The binder covers a patch on a DUF6950 domain-containing protein from Sphingomonadaceae, made up of a helix bearing both hydrophobic and charged side chains, a glycine turn, and a nearby loop leading into a strand.

Target sequence: MRVAEYLAAPRPAWDWVHLDCCRWVARWVELCGRQNPITALGLDYATERQAIALIVRRGGLVQLWTDGMALVGAPETAGLTPGCVGIIQRPTICGLNEAAAIYTGERWAALGLRGQEFMPAPVLKAWRP

The starting binder, a helical miniprotein of 63 residues: DWDYLVSQLSPGTGMINMYKALIYYHKNGPEGEESKAIRKFLEAQHKQTDDKDAKDLIEEFLA

This is the structural model for those sequences.
């Protein structure tokens, strides 16, 4: 699937059990042909507090995604192309300043409460899915 | 880095400081001057906040 098609598809509502910003990006990695990195890490959470606690235990969102992407064989990259996955600096609904996102070729796409949001943002680390 | 982390614990910075403090404390453990200062910050945040989820999170990692 092309990244433009994934980003254009209608999105289900945010749901800490089924769909949040990390699960939305992890599904894109899976559609690119890899194991889902959240599944590979064995993460299981249903609330915001549970998600934040898992992130803290893993050393932060960047480290969590570094570990997950390594398990699924996705290489880290400094060169951004459409469809790259990254951790960006932005305020999130859980009060953190980092989010998982998908690069469009121009902006970062991240899942918010009302659906997909597109913004420029500094990238902390990125991968080719 | 210690100096950077301490500068980020300034009053009024909210959840971002709490997130960074929790990660540092969990990674480095309770010993040392830095971890003791961070524990004091987290204890102060615990007393100050009305947010039940924030209180529960602090309690989980300071236990």
């Amino acid at each position: 699937m092309r990244v433009a098609e994934y980003l254009a598809a209608p999105r289900p509502a945010w749901d800490w059990v089924h769909l949040d910003c990390c699960r939305w990006v992890a599904r894109w990695v899976e559609l690119c042909g890899r194991q889902n990195p959240i599944t590979a890490l064995g993460l299981d959470y249903a609330t915001e507090r549970q998600a934040i606690a898992l992130i803290v235990r893993r050393g932060g969102l960047v480290q969590l995604w570094t570990d997950g992407m390594a398990l699924v064989g996705a290489p880290e990259t400094a060169g951004l192309t459409p469809g790259c996955v990254g951790i960006i600096q932005r305020p999130t609904i859980c009060g953190l300043n980092e989010a998982a996102a998908i690069y469009t070729g121009e902006r970062w796409a991240a899942l918010g409460l009302r659906g997909q949001e597109f913004m420029p943002a500094p990238v902390l680390k990125a991968w080719r899915p | 880095d210690w100096d950077y982390l301490v500068s980020q614990l300034s009053p009024g910075t909210g959840m971002i400081n709490m997130y960074k403090a929790l990660i540092y404390y969990h990674k480095n453990g309770p010993e040392g001057e830095e971890s003791k200062a961070i524990r004091k910050f987290l204890e102060a945040q615990h007393k100050q906040t009305d947010d039940k989820d924030a209180k529960d999170l602090i309690e989980e990692f300071l236990a």

From the binder's second helix, M15 and I16 meet the target loop at G95 and N97. Binder Y19 lies against target I55 and L96 and hydrogen-bonds to E98 and the L61 backbone, while binder L22, I23 and H26 gather around target V56. From the fourth helix, D53, D56, L57, E60 and F61 face the target helix between E48 and R57.

Every structure here, and every gain or loss in binding, is a computational estimate rather than a measurement. Replacements always refer to the binder.

Q: In what direction, if any, would M15R/I16H/L57E/F61Q move binding to the target?

A: Steeply downward, by prediction. M15 and I16 had touched the target loop, L57 had covered target I52 and A53, and F61 target A53, V56 and R57. With all four polar or charged, the binder cannot be placed reliably. Lost hydrophobic contact is a plausible cause, though no single replacement can be blamed. The starting design remains the running best.

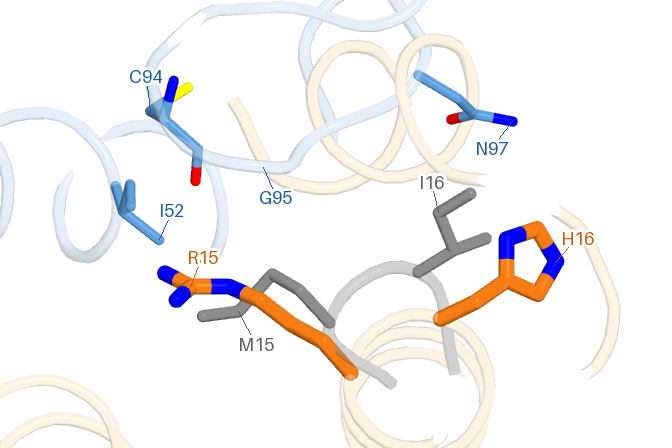
M15R and I16H are overlaid on the earlier pose, with old side chains gray, new ones orange, and target I52, C94, G95 and N97 blue. Here and below, any dashes link polar atoms that lie close in one sampled model; the text goes by what most predictions agree on, which may be fewer bonds.

Q: Does D53N improve complementarity at the interface?

A: Yes, predicted binding improves. D53 had put a negative charge near target E48. Asparagine is similar in size but neutral, and only grazes target E48 and R49, while binder L57 gains contact with R49. Relief of charge repulsion probably explains the benefit. This design becomes the running best.

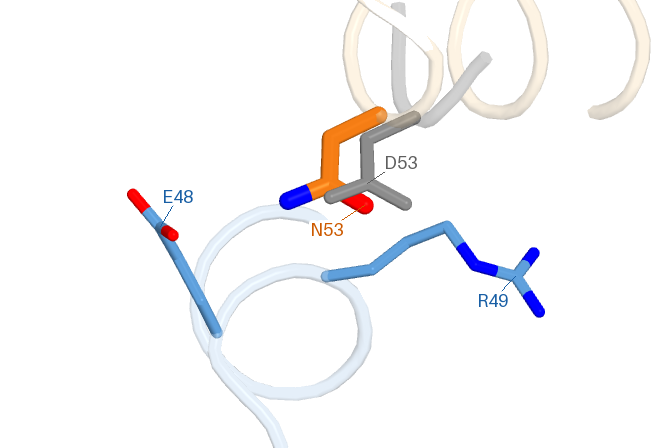
D53N is shown with target E48 and R49.

Q: Would I23A strengthen how the binder grips the target?

A: No, it greatly weakens the modelled grip. I23 had rested against target V56, G59 and G60, and with alanine no dependable binding arrangement emerges. Glycines leave their backbone open to close packing, and a methyl group is probably too short to reach it. I23 stays.

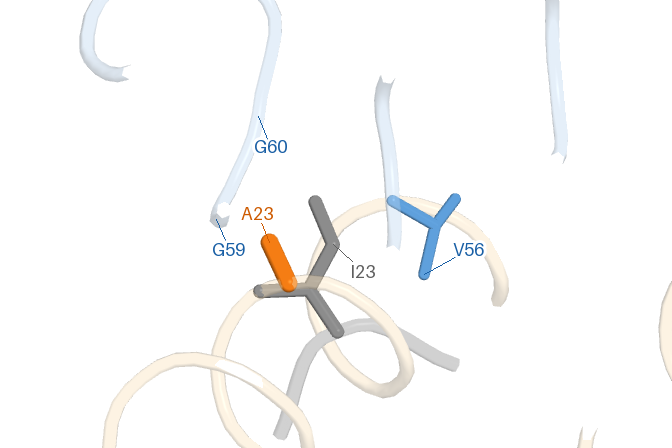
I23A is shown with target V56, G59 and G60.

Q: Which way, if at all, would W2F/S7K/I16Q/D56E shift binding?

A: Upward, in the prediction. I16, which only brushed target G95 in the running best, becomes a glutamine lying against N97. E56 keeps the aspartate's contact with target R49 and adds a salt bridge, plausibly through its longer reach. Binder N53 also settles against R49. Positions 2 and 7 have no lasting target contact before or after. The credit cannot be divided, and all four replacements carry forward.

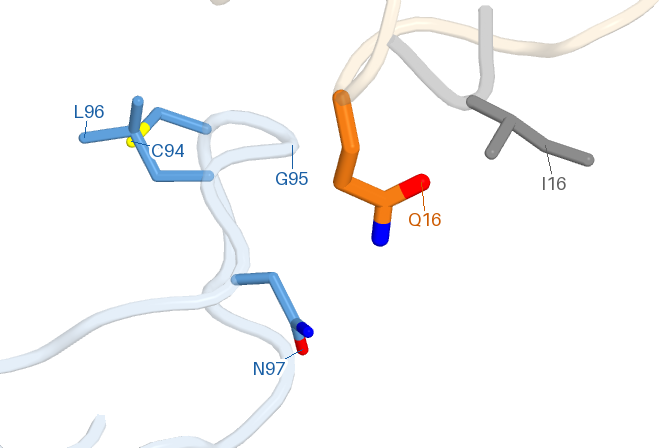
I16Q appears beside target C94, G95, L96 and N97.

Q: Does P11K make the binder a better match for the target?

A: No, computed binding worsens sharply, and the binder's placement becomes uncertain. P11, in the first helix, had no persistent contact with the target, so the contacts do not explain this result. The running best is unchanged.

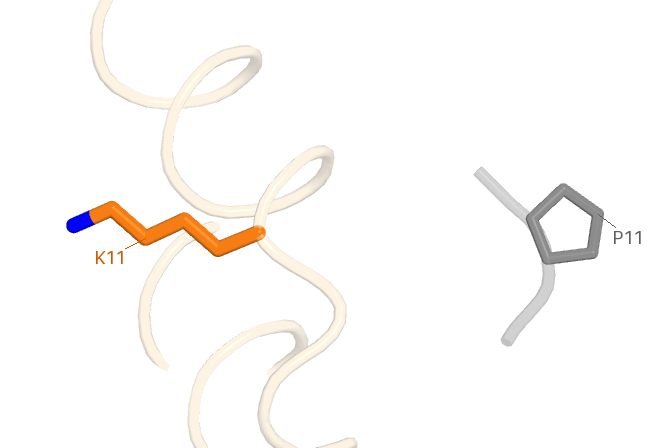
P11K is overlaid on the earlier pose, with no target residue near enough to draw.

Q: Would I23S tighten the binder's hold?

A: No, the predicted hold is weaker. Serine only skims target V56, where isoleucine had covered V56, G59 and G60. Other contacts rearrange: binder Y19 leaves target I52, C94 and G95 for I55, binder M15 reaches target I52, and binder Q16 hydrogen-bonds to the target N97 backbone. Like alanine, serine seems too small for this spot, and I23 is kept.

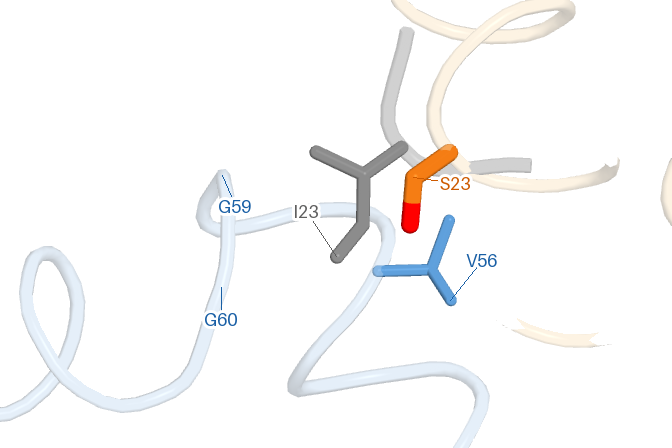
I23S appears beside target V56, G59 and G60.

Q: In what direction, if any, would Q16S/N53D/E56W/F61W move binding?

A: Far downward, by computation, with no trustworthy pose. The design shortens the side chain touching target N97, restores a negative charge near E48 and removes a salt bridge to R49. It also puts a larger ring where F61 had fitted against target A53, V56 and R57. Any of these could contribute, and none is kept.

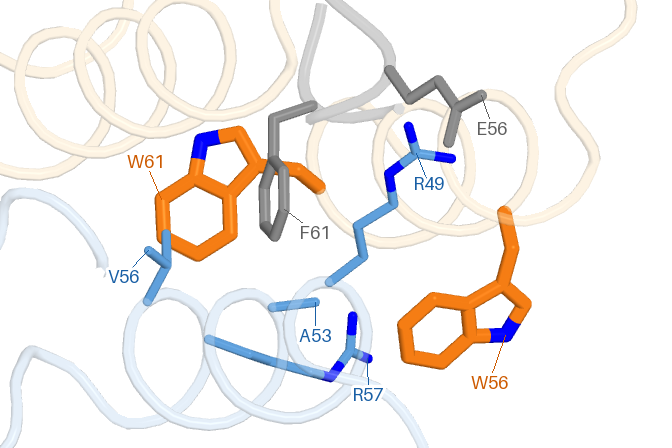
F61W and E56W are shown with target R49, A53, V56 and R57.

Q: Does L57V improve the fit at the interface?

A: No, predicted binding is much worse. Leucine had spanned target R49, I52 and A53, whereas valine reaches only I52. Valine is hydrophobic too, but it is shorter and branches next to the backbone, which suits helices less well. Reach and shape appear to matter here, and L57 stays.

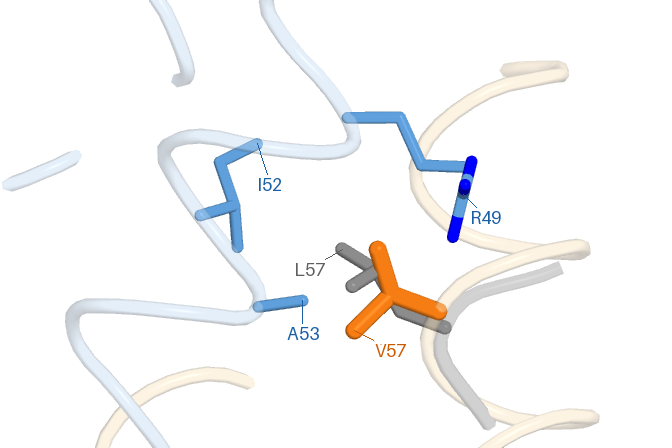
L57V is shown with target R49, I52 and A53.

Q: Would Y19Q/L22K/L57F/E60D strengthen the grip?

A: No, the expected grip is far weaker, and the model finds no convincing placement. Y19 had touched target I52, G95 and L96 and hydrogen-bonded to the C94 backbone. Besides losing that ring, the design brings a charge toward hydrophobic target V56, enlarges binder position 57 and shortens the acid that had paired with target R49 and R57. These effects cannot be separated, and the running best stands.

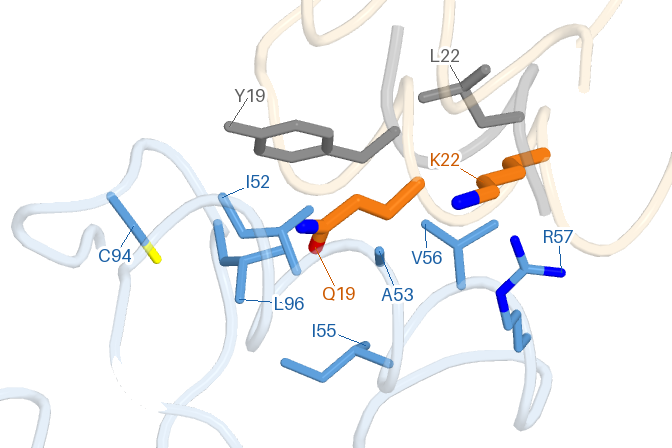
Y19Q and L22K are overlaid on the earlier pose, among target residues including I52, I55, V56 and L96.

Q: Where, if anywhere, would L57D take binding?

A: A long way down, in the prediction. Leucine's contacts with target R49, I52 and A53 give way to an uncertain pose. An acid might seem a good partner for R49, but it would also face nonpolar I52 and A53. As with valine, the shorter side chain probably cannot cover this patch, and burying a charge would add to the cost. Leucine is retained.

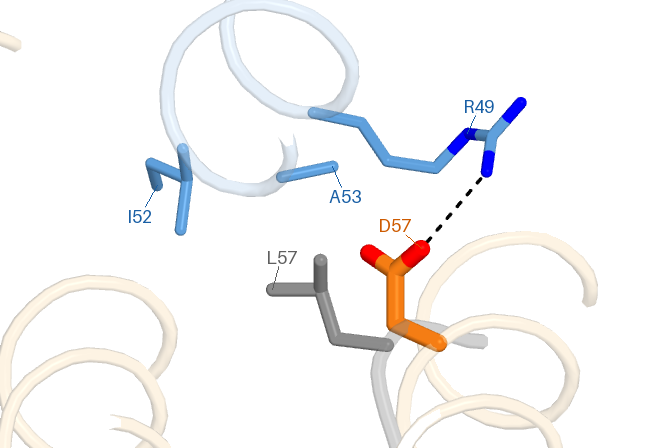
L57D appears beside target R49, I52 and A53.

Q: Does Y19R/H26Y/N53V/F61Y improve complementarity?

A: No, modelled binding is much poorer, with no reliable arrangement of the complex. Arginine brings charge to where Y19 had met target I52 and L96. The other replacements alter side chains that had touched target R57 (binder H26), R49 (binder N53), and A53, V56 and R57 (binder F61). The new charge is one suspect, but it is not tested alone. All four are dropped.

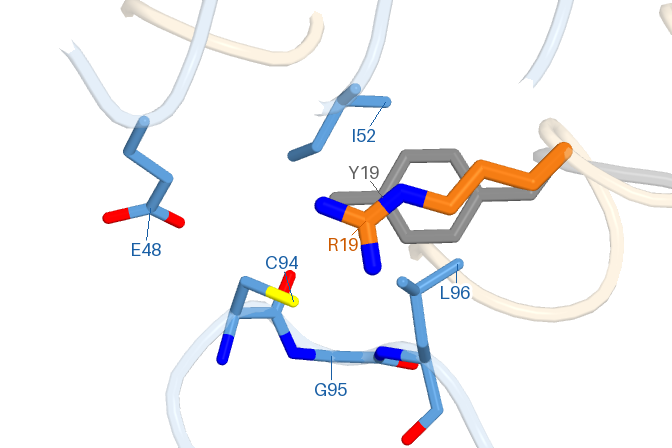
Y19R is overlaid on the earlier pose, with target E48, I52, C94, G95 and L96.

Q: Would Y19F/H26Y/E56D/E60Y give a firmer hold on the target?

A: No, the predicted hold weakens greatly, and the binder's position is left in doubt. F19 lacks the hydroxyl that lets tyrosine hydrogen-bond to the target backbone, and Y26 puts a bigger ring by target R57. The acid at position 56 is shortened, and Y60 cannot form salt bridges with target R49 and R57. Lost polar pairings may add up, and the design is set aside.

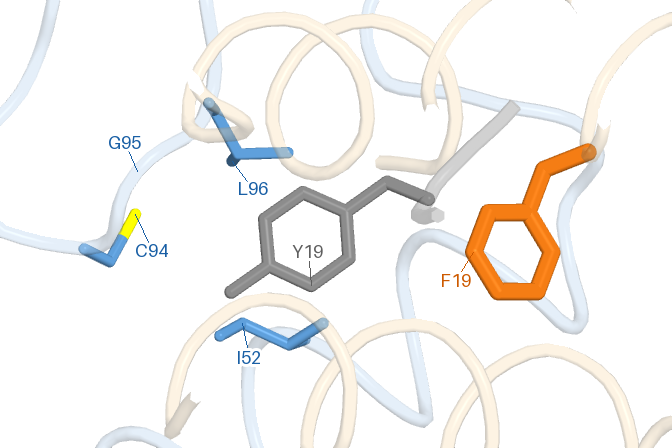
Y19F is overlaid on the earlier pose, with target I52, C94, G95 and L96.

Q: In what direction, if any, would E56Q move binding?

A: Downward, by prediction. Glutamine still lies along target R49, but a hydrogen bond takes the place of the salt bridge. Because the two side chains are nearly the same size, the comparison suggests that the negative charge itself helps. E56 stays.

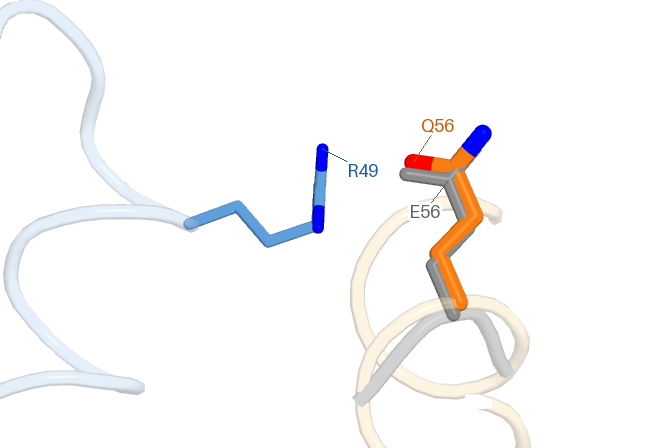
E56Q is shown with target R49.

Q: Does Y4K/P11K/Y24F/E34K improve the match with the target?

A: Yes, computed binding improves, although none of these positions holds a target contact before or after. Elsewhere, binder M15 gains target L96, binder Q16 hydrogen-bonds to the target N97 backbone, and binder Y19 trades target I52, C94 and G95 for I55. Similar shifts accompanied I23S, so the contacts do not clearly explain the gain. P11K, damaging alone, is tolerated in this company, which suggests that its effect depends on the surrounding sequence. All four replacements enter the running best.

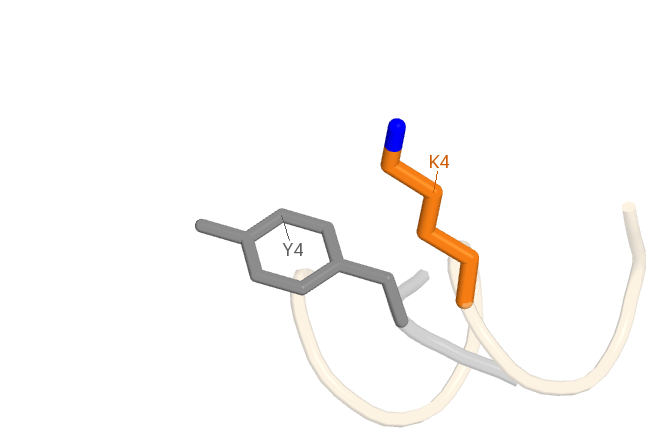
Y4K is shown with no target residue near enough to draw.

Q: Would Q16H/E56Q/E60A/F61L strengthen how the binder grips?

A: No, the modelled grip is much weaker, and no clear pose remains. Both acids that had paired with target R49 are neutralized, and the salt bridge to target R57 goes too. The glutamine bonded to target N97 is replaced, as is the ring over A53, V56 and R57. E56Q was already unfavorable alone, but its share here is unknown. Nothing carries forward.

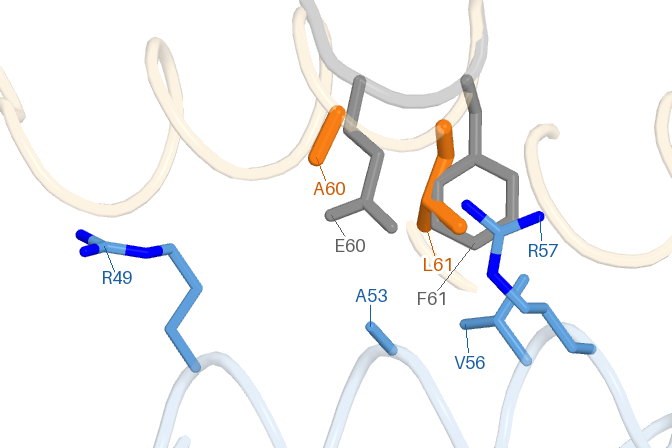
F61L and E60A are shown with target R49, A53, V56 and R57.

Q: Which way, if at all, would Q16I/F24Y/N53D/E56D shift binding?

A: Sharply downward, in the computation. I16 touches target L96 and N97 but lacks glutamine's hydrogen bond to the backbone. D53 gives up the hydrogen bond that N53 makes to target E48 in the running best, and only grazes R49. D56 reaches R49 without a salt bridge, and position 24 still makes no lasting contact. Binder M15 also loses target L96, Y19 its hydrogen bond to target E98, and L57 its contact with target R49. The cost is probably shared, and the running best holds.

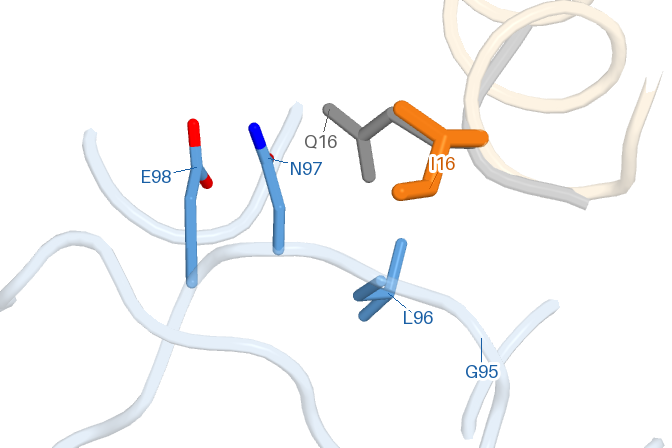
Q16I appears beside target G95, L96, N97 and E98.

Q: Does M15W/Q16M/L57A/E60S improve complementarity at the interface?

A: No, predicted binding is far worse, and the binder has no well-defined placement. Tryptophan adds bulk by target G95 and L96, and methionine lacks glutamine's amide for bonding to N97. Alanine and serine remove the leucine that covered target I52 and A53 and the acid that bridged R49 and R57. The result fits the earlier losses at binder position 57, though it isolates nothing. None of these is kept.

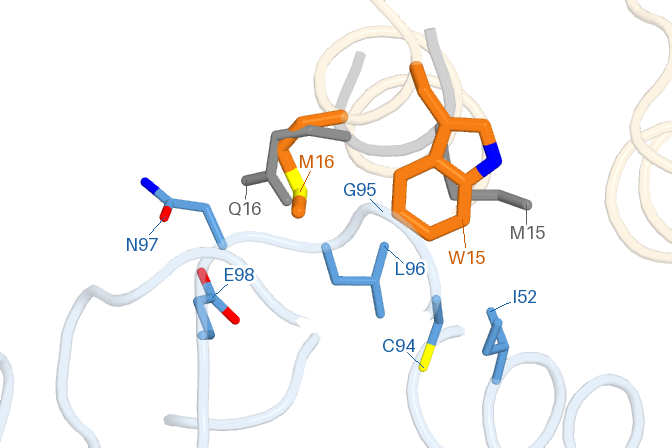
Q16M and M15W are overlaid on the earlier pose, with target I52 and C94 through E98.

The best design overall carries W2F/Y4K/S7K/P11K/I16Q/Y24F/E34K/D53N/D56E. It is predicted to bind far better than the starting design, and its interface is modelled with confidence.

Final sequence: DFDKLVKQLSKGTGMQNMYKALIFYHKNGPEGEKSKAIRKFLEAQHKQTDDKNAKELIEEFLA

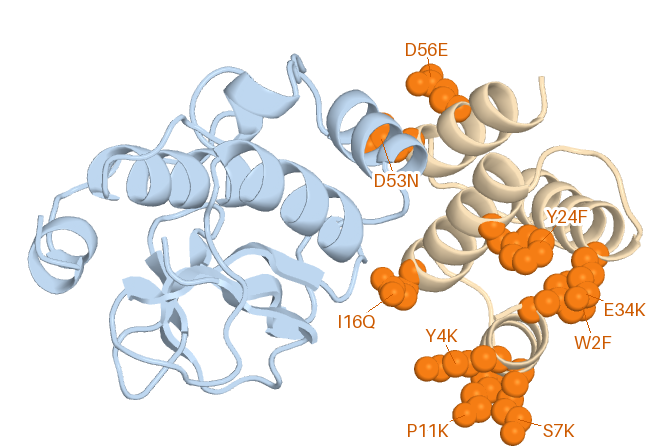
The final complex shows the target in pale blue and the binder in pale orange, with side chains that differ from the start as orange spheres.

For this target, the predictions favor a hydrophobic center with well-matched polar edges. In the center, the clearest evidence supports isoleucine at binder position 23, over target V56 and the glycine turn, and leucine at 57, across target R49, I52 and A53. Binder L22, H26 and F61 complete the cover around target V56 and R57. Binder Y19 sets its ring against target I55, V56 and L96 while hydrogen-bonding to E98 and the L61 backbone. These last four positions change only in combinations, so their individual requirements are less certain.

At the edges, the favored design has glutamate at 56 for target R49, glutamate at 60 for target R49 and R57, and neutral asparagine at 53 beside target E48. Along the target loop it has methionine at 15 and a hydrogen-bonding glutamine at 16. Of these edge choices, only 53 and 56 are backed by single replacements. The predictions argue against shrinking position 23, shortening or charging 57, neutralizing 56, and placing an acid next to target E48.